Student: The target is DndE, a DNA sulfur modification protein from Alteromonadales, and the binder is a nanobody.
Target sequence: MLPNSFSLNKTTEDRLKLLKLRTGVAPNVSARLAFFKSIHSGFKATNWGDYVIDGGLRLDKLTWLGSNQLVIETVLKSYYPRIESVTEMQRVWAMHVEHGSASFHNRYDLGDFVSEILK
Starting nanobody sequence: QVKLEESGGGLVQAGGSLRLSCAASGRTDSIILVGWFRQTPGKERELVAAIIWKTGATHYADSVKGRFTISRDNAKSTVYLQMNSLKPEDTAVYYCAAFLLSDLKLYWGPGTQVTVSS

Folding the sequences together gives this model.
């Protein structure tokens, strides 16, 4: 279960803020797209005990997850059935967002970004 | 974008078994997850089981753990729900749903009735 409010790591947060400058897509929306792109690829996070959440953008769960809350939490429980800590669950969520956003470029226009997500 | 068709519902005695199938066609390459939901009159749909398309990882509601098994055919876009040790409380309309990367929405089948007599 994810906490009531949470953040990304700084690197991922900065990436999504730069993406917004070119595309107009808010970080909470691009984070959801990155998360599901990561899941779609088959990536599974490891070593989350060492992962640092150091981003300054703290949003509540409804804002991050939107209408996809059931699906996101179902996926996380399926991939990480032994995680019971909200802190560890936040880490793996953020690691999926980081992984899925690794191909996002600050030089995209909106059309380029949509094309990347549909791949 | 994706079309879902359930089959395998029907009437069964308590303690019996049924196997539901969900055939997906259309844009199946963007499926992230397929789930089975159920709904009784006057209640909201509840998630019963889900399978992650890429990895085969599964999730079950507590009420069905150990009795139901979700699986997929590796060669087809078909998902199964094997329902064993059925109880009258399992009586519901069962819906297949697919969640797609292309638009981050759930797509629903028309549903199939499962009735478990005591």
């Amino acid at each position: 279960m994810l906490p009531n409010s949470f953040s990304l790591n700084k690197t991922t947060e900065d990436r999504l803020k730069l993406l917004k400058l070119r595309t107009g897509v808010a970080p909470n929306v691009s984070a959801r797209l990155a998360f599901f792109k990561s899941i779609h690829s088959g990536f599974k996070a490891t070593n989350w005990g060492d992962y640092v959440i150091d981003g300054g953008l703290r949003l509540d769960k409804l804002t991050w997850l939107g209408s996809n809350q059931l699906v996101i939490e179902t996926v996380l429980k399926s991939y990480y059935p032994r995680i019971e800590s909200v802190t560890e669950m936040q880490r793996v969520w953020a690691m999926h967002v980081e992984h899925g956003s690794a191909s996002f470029h600050n030089r995209y226009d909106l059309g380029d970004f949509v094309s990347e997500i549909l791949k | 974008q994706v079309k879902l068709e359930e089959s395998g519902g029907g009437l069964v005695q308590a303690g019996g078994s049924l196997r539901l199938s969900c055939a997906a066609s259309g844009r199946t390459d963007s499926i992230i997850l397929v789930g089975w939901f159920r709904q009784t009159p006057g209640k909201e749909r509840e998630l019963v089981a889900a399978i992650i398309w890429k990895t085969g990882a599964t999730h079950y509601a507590d009420s069905v753990k150990g009795r139901f098994t979700i699986s997929r055919d590796n060669a087809k876009s078909t998902v199964y729900l094997q329902m064993n040790s059925l109880k009258p409380e399992d009586t519901a309309v069962y819906y297949c749903a697919a969640f797609l990367l292309s638009d981050l929405k759930l797509y629903w089948g028309p549903g199939t009735q499962v009735t478990v007599s005591s």
The structures here are computed, and so are the effects on binding: they are plausible, but nobody has measured them. How would you rate threonine 55 to tyrosine as a modification to the nanobody's binding?

Tutor: Harmful, most likely; the model ranks it below the parent sequence, which stays as it is. Thr55 sits in CDR2, the second of the nanobody's three binding loops, and rests against the target's Tyr79. With tyrosine there, the model can't settle on a reliable placement. Perhaps the much larger ring is simply too bulky for this spot.

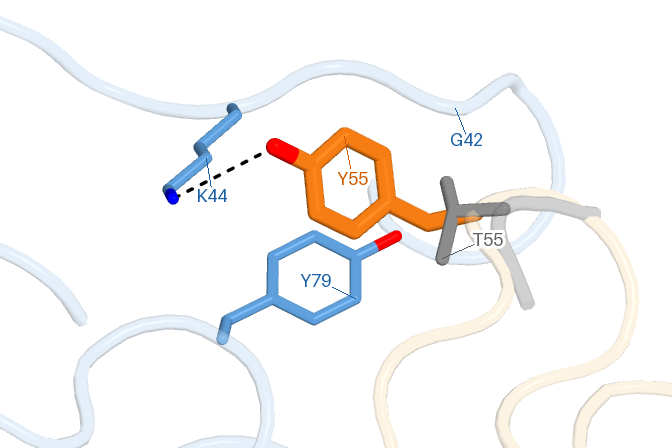
Close-up of threonine 55 to tyrosine, with the old side chain in gray, the new one in orange and the target's Gly42, Lys44 and Tyr79 in blue. In every panel, a dashed line is a polar contact in that particular model; the description keeps to bonds found in a majority of the models.

Student: Next door in CDR2 is Lys54. Suppose lysine 54 to serine were built: would it beat the parent sequence at binding DndE?

Tutor: Probably not; the prediction is that it falls short. Lys54 lies along the target's Ser41 and Gly42, and the serine version has no dependable modelled position. Serine is short and uncharged, so the likely loss is both the reach and the positive charge of lysine. The parent sequence is unchanged.

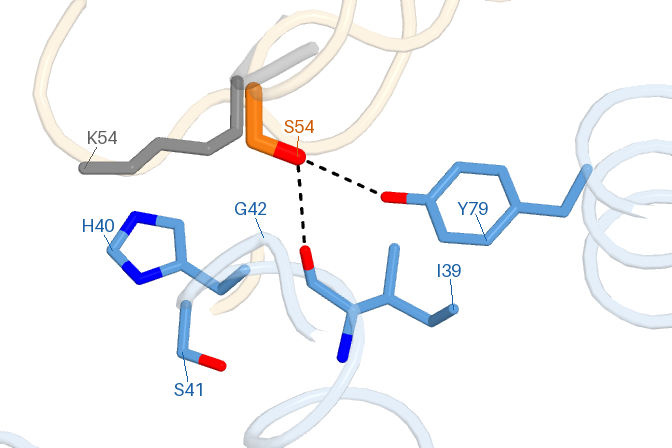
Close-up of lysine 54 to serine, with the target's Ile39, His40, Ser41, Gly42 and Tyr79.

Student: Staying in CDR2, does isoleucine 52 to arginine compromise recognition of the target?

Tutor: Yes, recognition is predicted to suffer, so this candidate is dropped too. Ile52 is a greasy side chain set against the target's Val75 and Tyr79. Arginine is long and charged, and the model finds no trustworthy pose for it. A charge placed against a largely hydrophobic patch is a plausible reason.

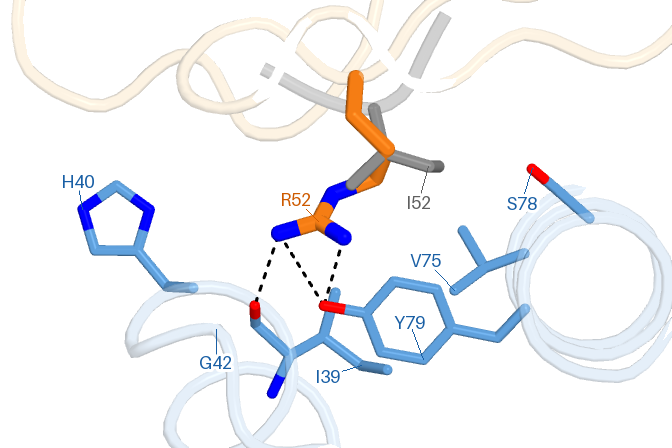
Close-up of isoleucine 52 to arginine, with the target's Ile39, His40, Gly42, Val75, Ser78 and Tyr79.

Student: Now CDR3, the third loop. What does phenylalanine 99 to leucine do to the nanobody's affinity for DndE?

Tutor: It lowers it, according to the prediction, and the parent sequence holds. Phe99 contacts three target residues: Phe36, Asn68 and Val71. Leucine is also hydrophobic, but it is smaller and has no aromatic ring, and its placement comes out uncertain. The ring probably matters here, beyond greasiness alone.

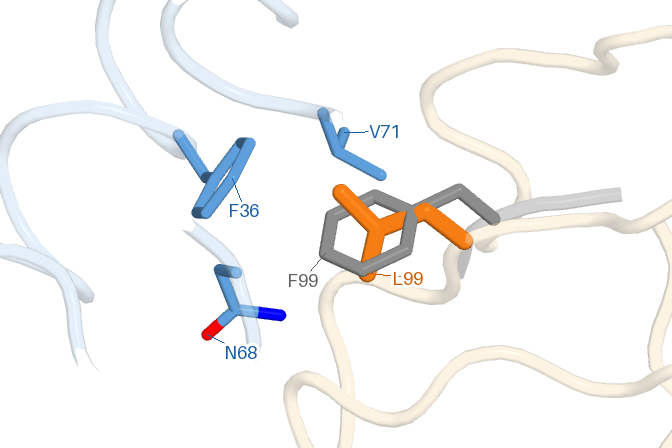
Close-up of phenylalanine 99 to leucine, with the target's Phe36, Asn68 and Val71.

Student: Back to position 55, this time threonine 55 to isoleucine. Is binding lost?

Tutor: No, it's gained, and by a large predicted margin. Thr55 touched only the target's Tyr79; Ile55 keeps that contact and adds Gly42. The nanobody's Ala57 gives up its own contact with Tyr79, yet the balance is still strongly favorable. Isoleucine is more hydrophobic than threonine and much less bulky than tyrosine, which may be why it suits this spot. The parent sequence now carries Ile55.

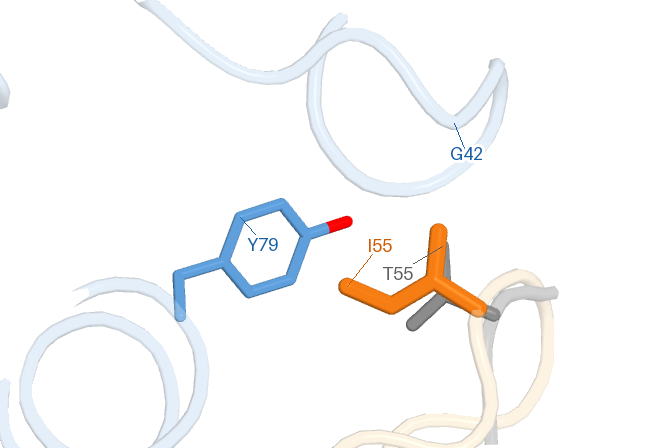
Close-up of threonine 55 to isoleucine, with the target's Gly42 and Tyr79.

Student: With Ile55 in place, look at CDR1, the first loop. How do you rate isoleucine 32 to proline?

Tutor: Harmful, most likely, and severely so. Ile32 packs against the target's Phe36 and His40. Once proline replaces it, the model has no confidence in where the residue goes. Proline is smaller and stiffens the backbone, so both the side chain's contacts and the loop's shape could be at stake. The parent sequence keeps Ile32.

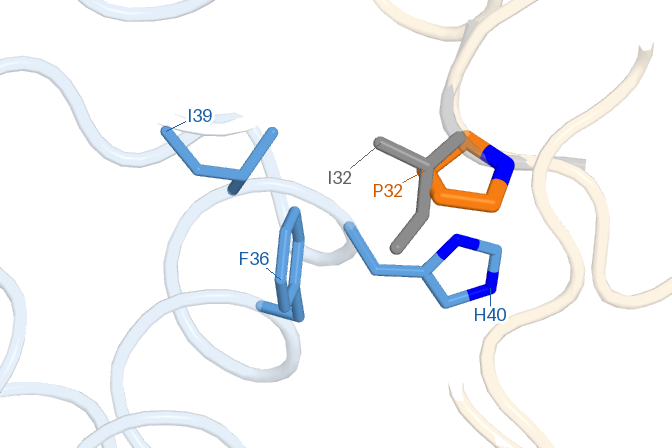
Close-up of isoleucine 32 to proline, with the target's Phe36, Ile39 and His40.

Student: Here is another proline, in CDR3. If leucine 106 to proline were built, would it bind better than the parent sequence?

Tutor: Probably not; it is expected to fall far short. Leu106 makes a single listed contact, with the target's Val71, and the proline version can't be placed reliably. One lost contact seems a small cause for so large a drop, so a disturbed loop backbone is a reasonable suspicion. The parent sequence stands.

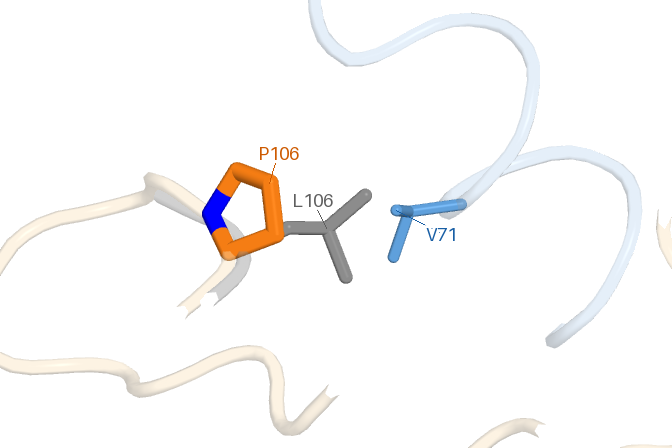
Close-up of leucine 106 to proline, with the target's Val71.

Student: Phenylalanine 99 to leucine fell short on the starting sequence. Does the same swap compromise recognition now that Ile55 is present?

Tutor: Yes, and the predicted loss is now large. Phe99 still meets the target's Phe36, Asn68 and Val71, and leucine again has no dependable pose. The improvement at position 55 doesn't make up for the missing ring. Phe99 is kept.

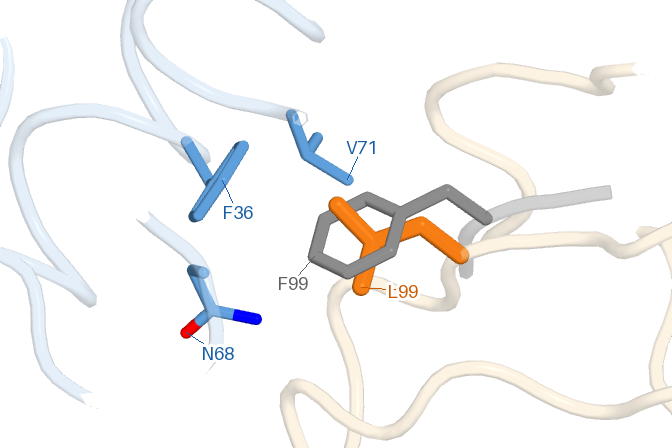
Close-up of phenylalanine 99 to leucine in the Ile55 parent, with the target's Phe36, Asn68 and Val71.

Student: What does phenylalanine 99 to serine do to affinity?

Tutor: It lowers it sharply, by the model's reckoning. Serine is small and polar, so it offers neither the ring nor the hydrophobic surface that Phe99 presents to the same three target residues. No convincing placement emerges, and the parent sequence doesn't change.

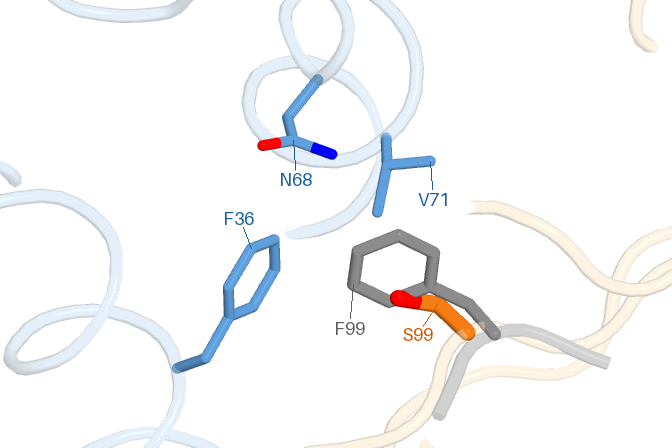
Close-up of phenylalanine 99 to serine, with the target's Phe36, Asn68 and Val71.

Student: So a ring helps at 99. Leu104, also in CDR3, could be given one. Is binding lost with leucine 104 to phenylalanine?

Tutor: Yes, binding is predicted to decline steeply. The puzzle is that the contacts look the same before and after: both side chains pack on the target's Leu33 and Phe36, and the residue's backbone keeps its hydrogen bond to Asn68. The contacts therefore don't explain the drop. The larger ring may carry a cost they don't show, but that is a guess. Leu104 stays.

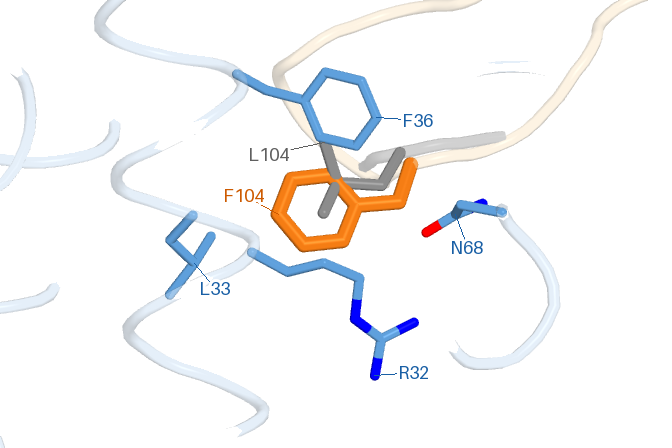
Close-up of leucine 104 to phenylalanine, with the target's Arg32, Leu33, Phe36 and Asn68.

Student: Return to Lys54, where serine fell short. How would you rate lysine 54 to tyrosine?

Tutor: Harmful, most likely, and by a wide margin. Tyrosine has the size that serine lacked, but not the positive charge, and the model can't position it confidently beside the target's Ser41 and Gly42. That points toward charge as part of what lysine supplies. The parent sequence keeps its lysine.

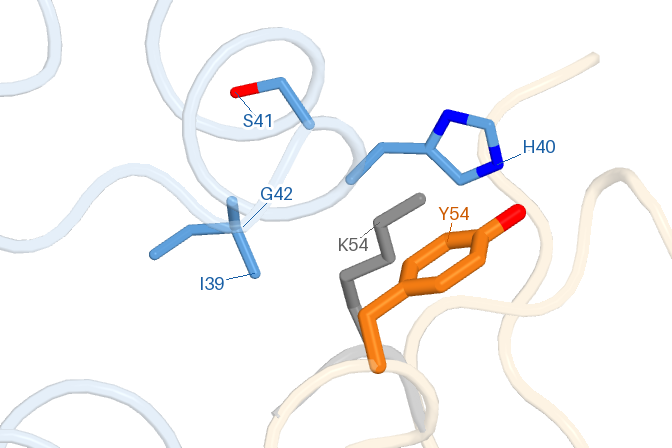
Close-up of lysine 54 to tyrosine, with the target's Ile39, His40, Ser41 and Gly42.

Student: In CDR1, suppose leucine 33 to tryptophan were made. Would it beat the parent sequence?

Tutor: Most likely, yes; the model predicts a clear gain. Leu33 only grazes the target's Val71, Thr74 and Val75, whereas Trp33 packs firmly on Val71 and Val75. Elsewhere, the nanobody's Ile32 picks up the target's Ile39, and its Leu101 picks up Lys37. Tryptophan's broad hydrophobic surface probably fills space that leucine left underused. Trp33 joins Ile55 in the parent sequence.

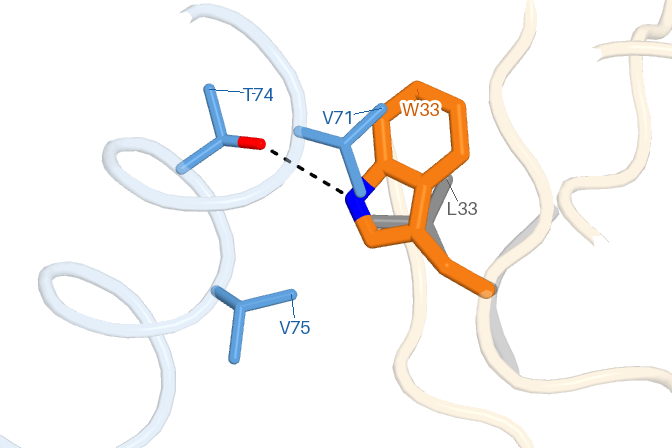
Close-up of leucine 33 to tryptophan, with the target's Val71, Thr74 and Val75.

Student: Does lysine 54 to arginine, which keeps the positive charge, compromise recognition?

Tutor: No, recognition is predicted to be essentially unaffected. In this parent, Lys54 packs on the target's His40, Ser41 and Gly42. Arg54 packs on Ser41 alone, but its side chain hydrogen-bonds to the backbone of His40 and Ser41. Meanwhile Ile55 loses its contact with Gly42. These gains and losses may roughly cancel. With no advantage to adopt, lysine remains.

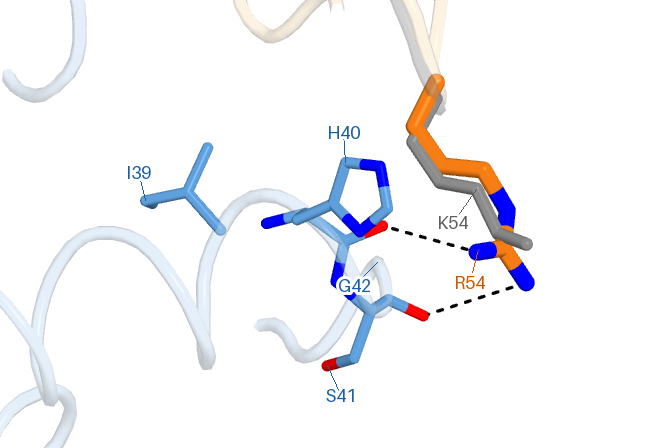
Close-up of lysine 54 to arginine, with the target's Ile39, His40, Ser41 and Gly42.

Student: With Trp33 now helping nearby, what does phenylalanine 99 to serine do to affinity?

Tutor: It still lowers it, and the predicted loss is again large. Trp33 and Phe99 both touch the target's Val71, yet the tryptophan evidently doesn't cover for a missing Phe99. Serine has no reliable pose here either, and the parent sequence is unchanged.

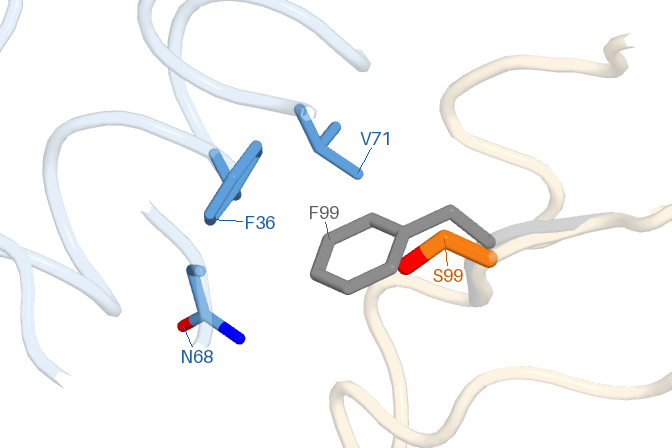
Close-up of phenylalanine 99 to serine, laid onto the earlier design's pose, with the target's Phe36, Asn68 and Val71.

Student: Is binding lost with lysine 54 to glutamine, which is fairly long and polar but uncharged?

Tutor: Yes, a steep decline is predicted. The model finds no secure position for glutamine near the target's His40, Ser41 and Gly42. Since arginine holds level while serine, tyrosine and glutamine all fall, positive charge is the simplest shared explanation. Lys54 stays.

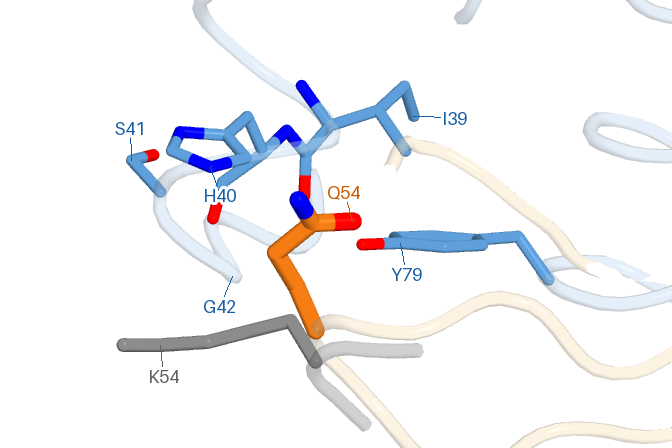
Close-up of lysine 54 to glutamine, laid onto the earlier design's pose, with the target's Ile39, His40, Ser41, Gly42 and Tyr79.

Student: Arg27, in CDR1, is charged too. How do you rate arginine 27 to glutamine?

Tutor: Neutral, most likely. Arg27 just brushes the target's Leu118, and Gln27 makes no steady contact at all, so there was little to lose. Lys54 also drops its contact with His40, without a meaningful predicted cost. The parent sequence keeps Arg27.

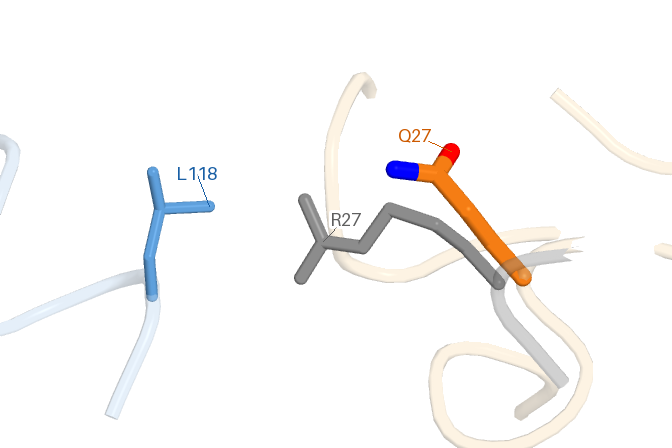
Close-up of arginine 27 to glutamine, with the target's Leu118.

Student: Position 52 rejected arginine. If isoleucine 52 to valine were built, would it outdo the parent sequence?

Tutor: Most likely, yes; a clear improvement is predicted. Val52 keeps Val75 and Tyr79 but lets go of Ser78. Ala57 gains Tyr79, while Lys54 loses His40 and Leu101 loses Lys37. Counting contacts wouldn't predict a gain, so the cause stays open; perhaps the slightly smaller side chain fits more comfortably. Val52 is adopted.

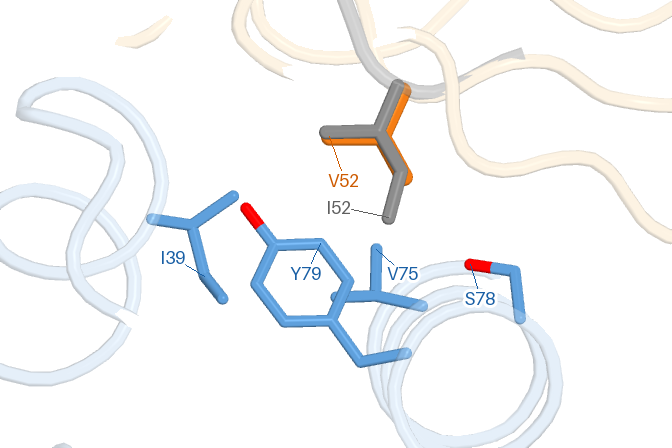
Close-up of isoleucine 52 to valine, with the target's Ile39, Val75, Ser78 and Tyr79.

Student: Which design comes out on top overall?

Tutor: The one carrying Ile55, Trp33 and Val52 together. It is predicted to bind far better than the starting nanobody, and its modelled interface is confident.
Final nanobody sequence: QVKLEESGGGLVQAGGSLRLSCAASGRTDSIIWVGWFRQTPGKERELVAAIVWKIGATHYADSVKGRFTISRDNAKSTVYLQMNSLKPEDTAVYYCAAFLLSDLKLYWGPGTQVTVSS

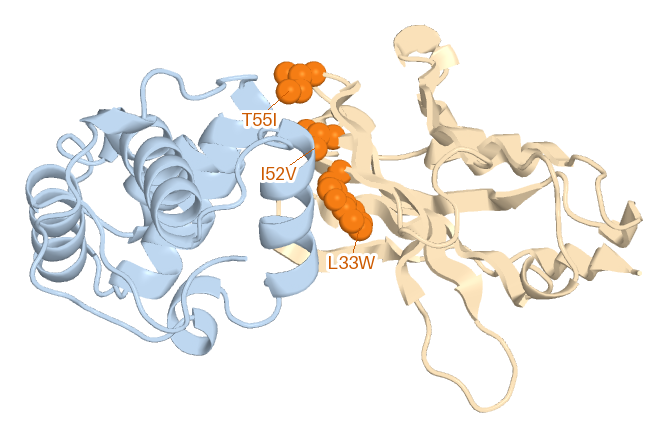
The whole final complex, with the target in pale blue, the nanobody in pale orange, and the side chains that differ from the start as orange spheres.

Student: What, then, does DndE want from a binder?

Tutor: The predictions favor a mostly hydrophobic surface with one positive charge at its edge. In CDR3, keep phenylalanine at 99, since leucine and serine both fail there, and leucine at 104, where phenylalanine fails for reasons the contacts don't reveal. In CDR1, a broad tryptophan at 33 is favored over leucine. In CDR2, position 52 wants a compact greasy residue, valine over isoleucine, and not arginine; position 55 wants isoleucine, not threonine or the bulkier tyrosine. Position 54 wants lysine or arginine. Avoid proline at 32 and 106. Position 27 looks tolerant, at least of glutamine. Leu101 and His59 also touch the target, but no swap tests them, so their importance remains an open question.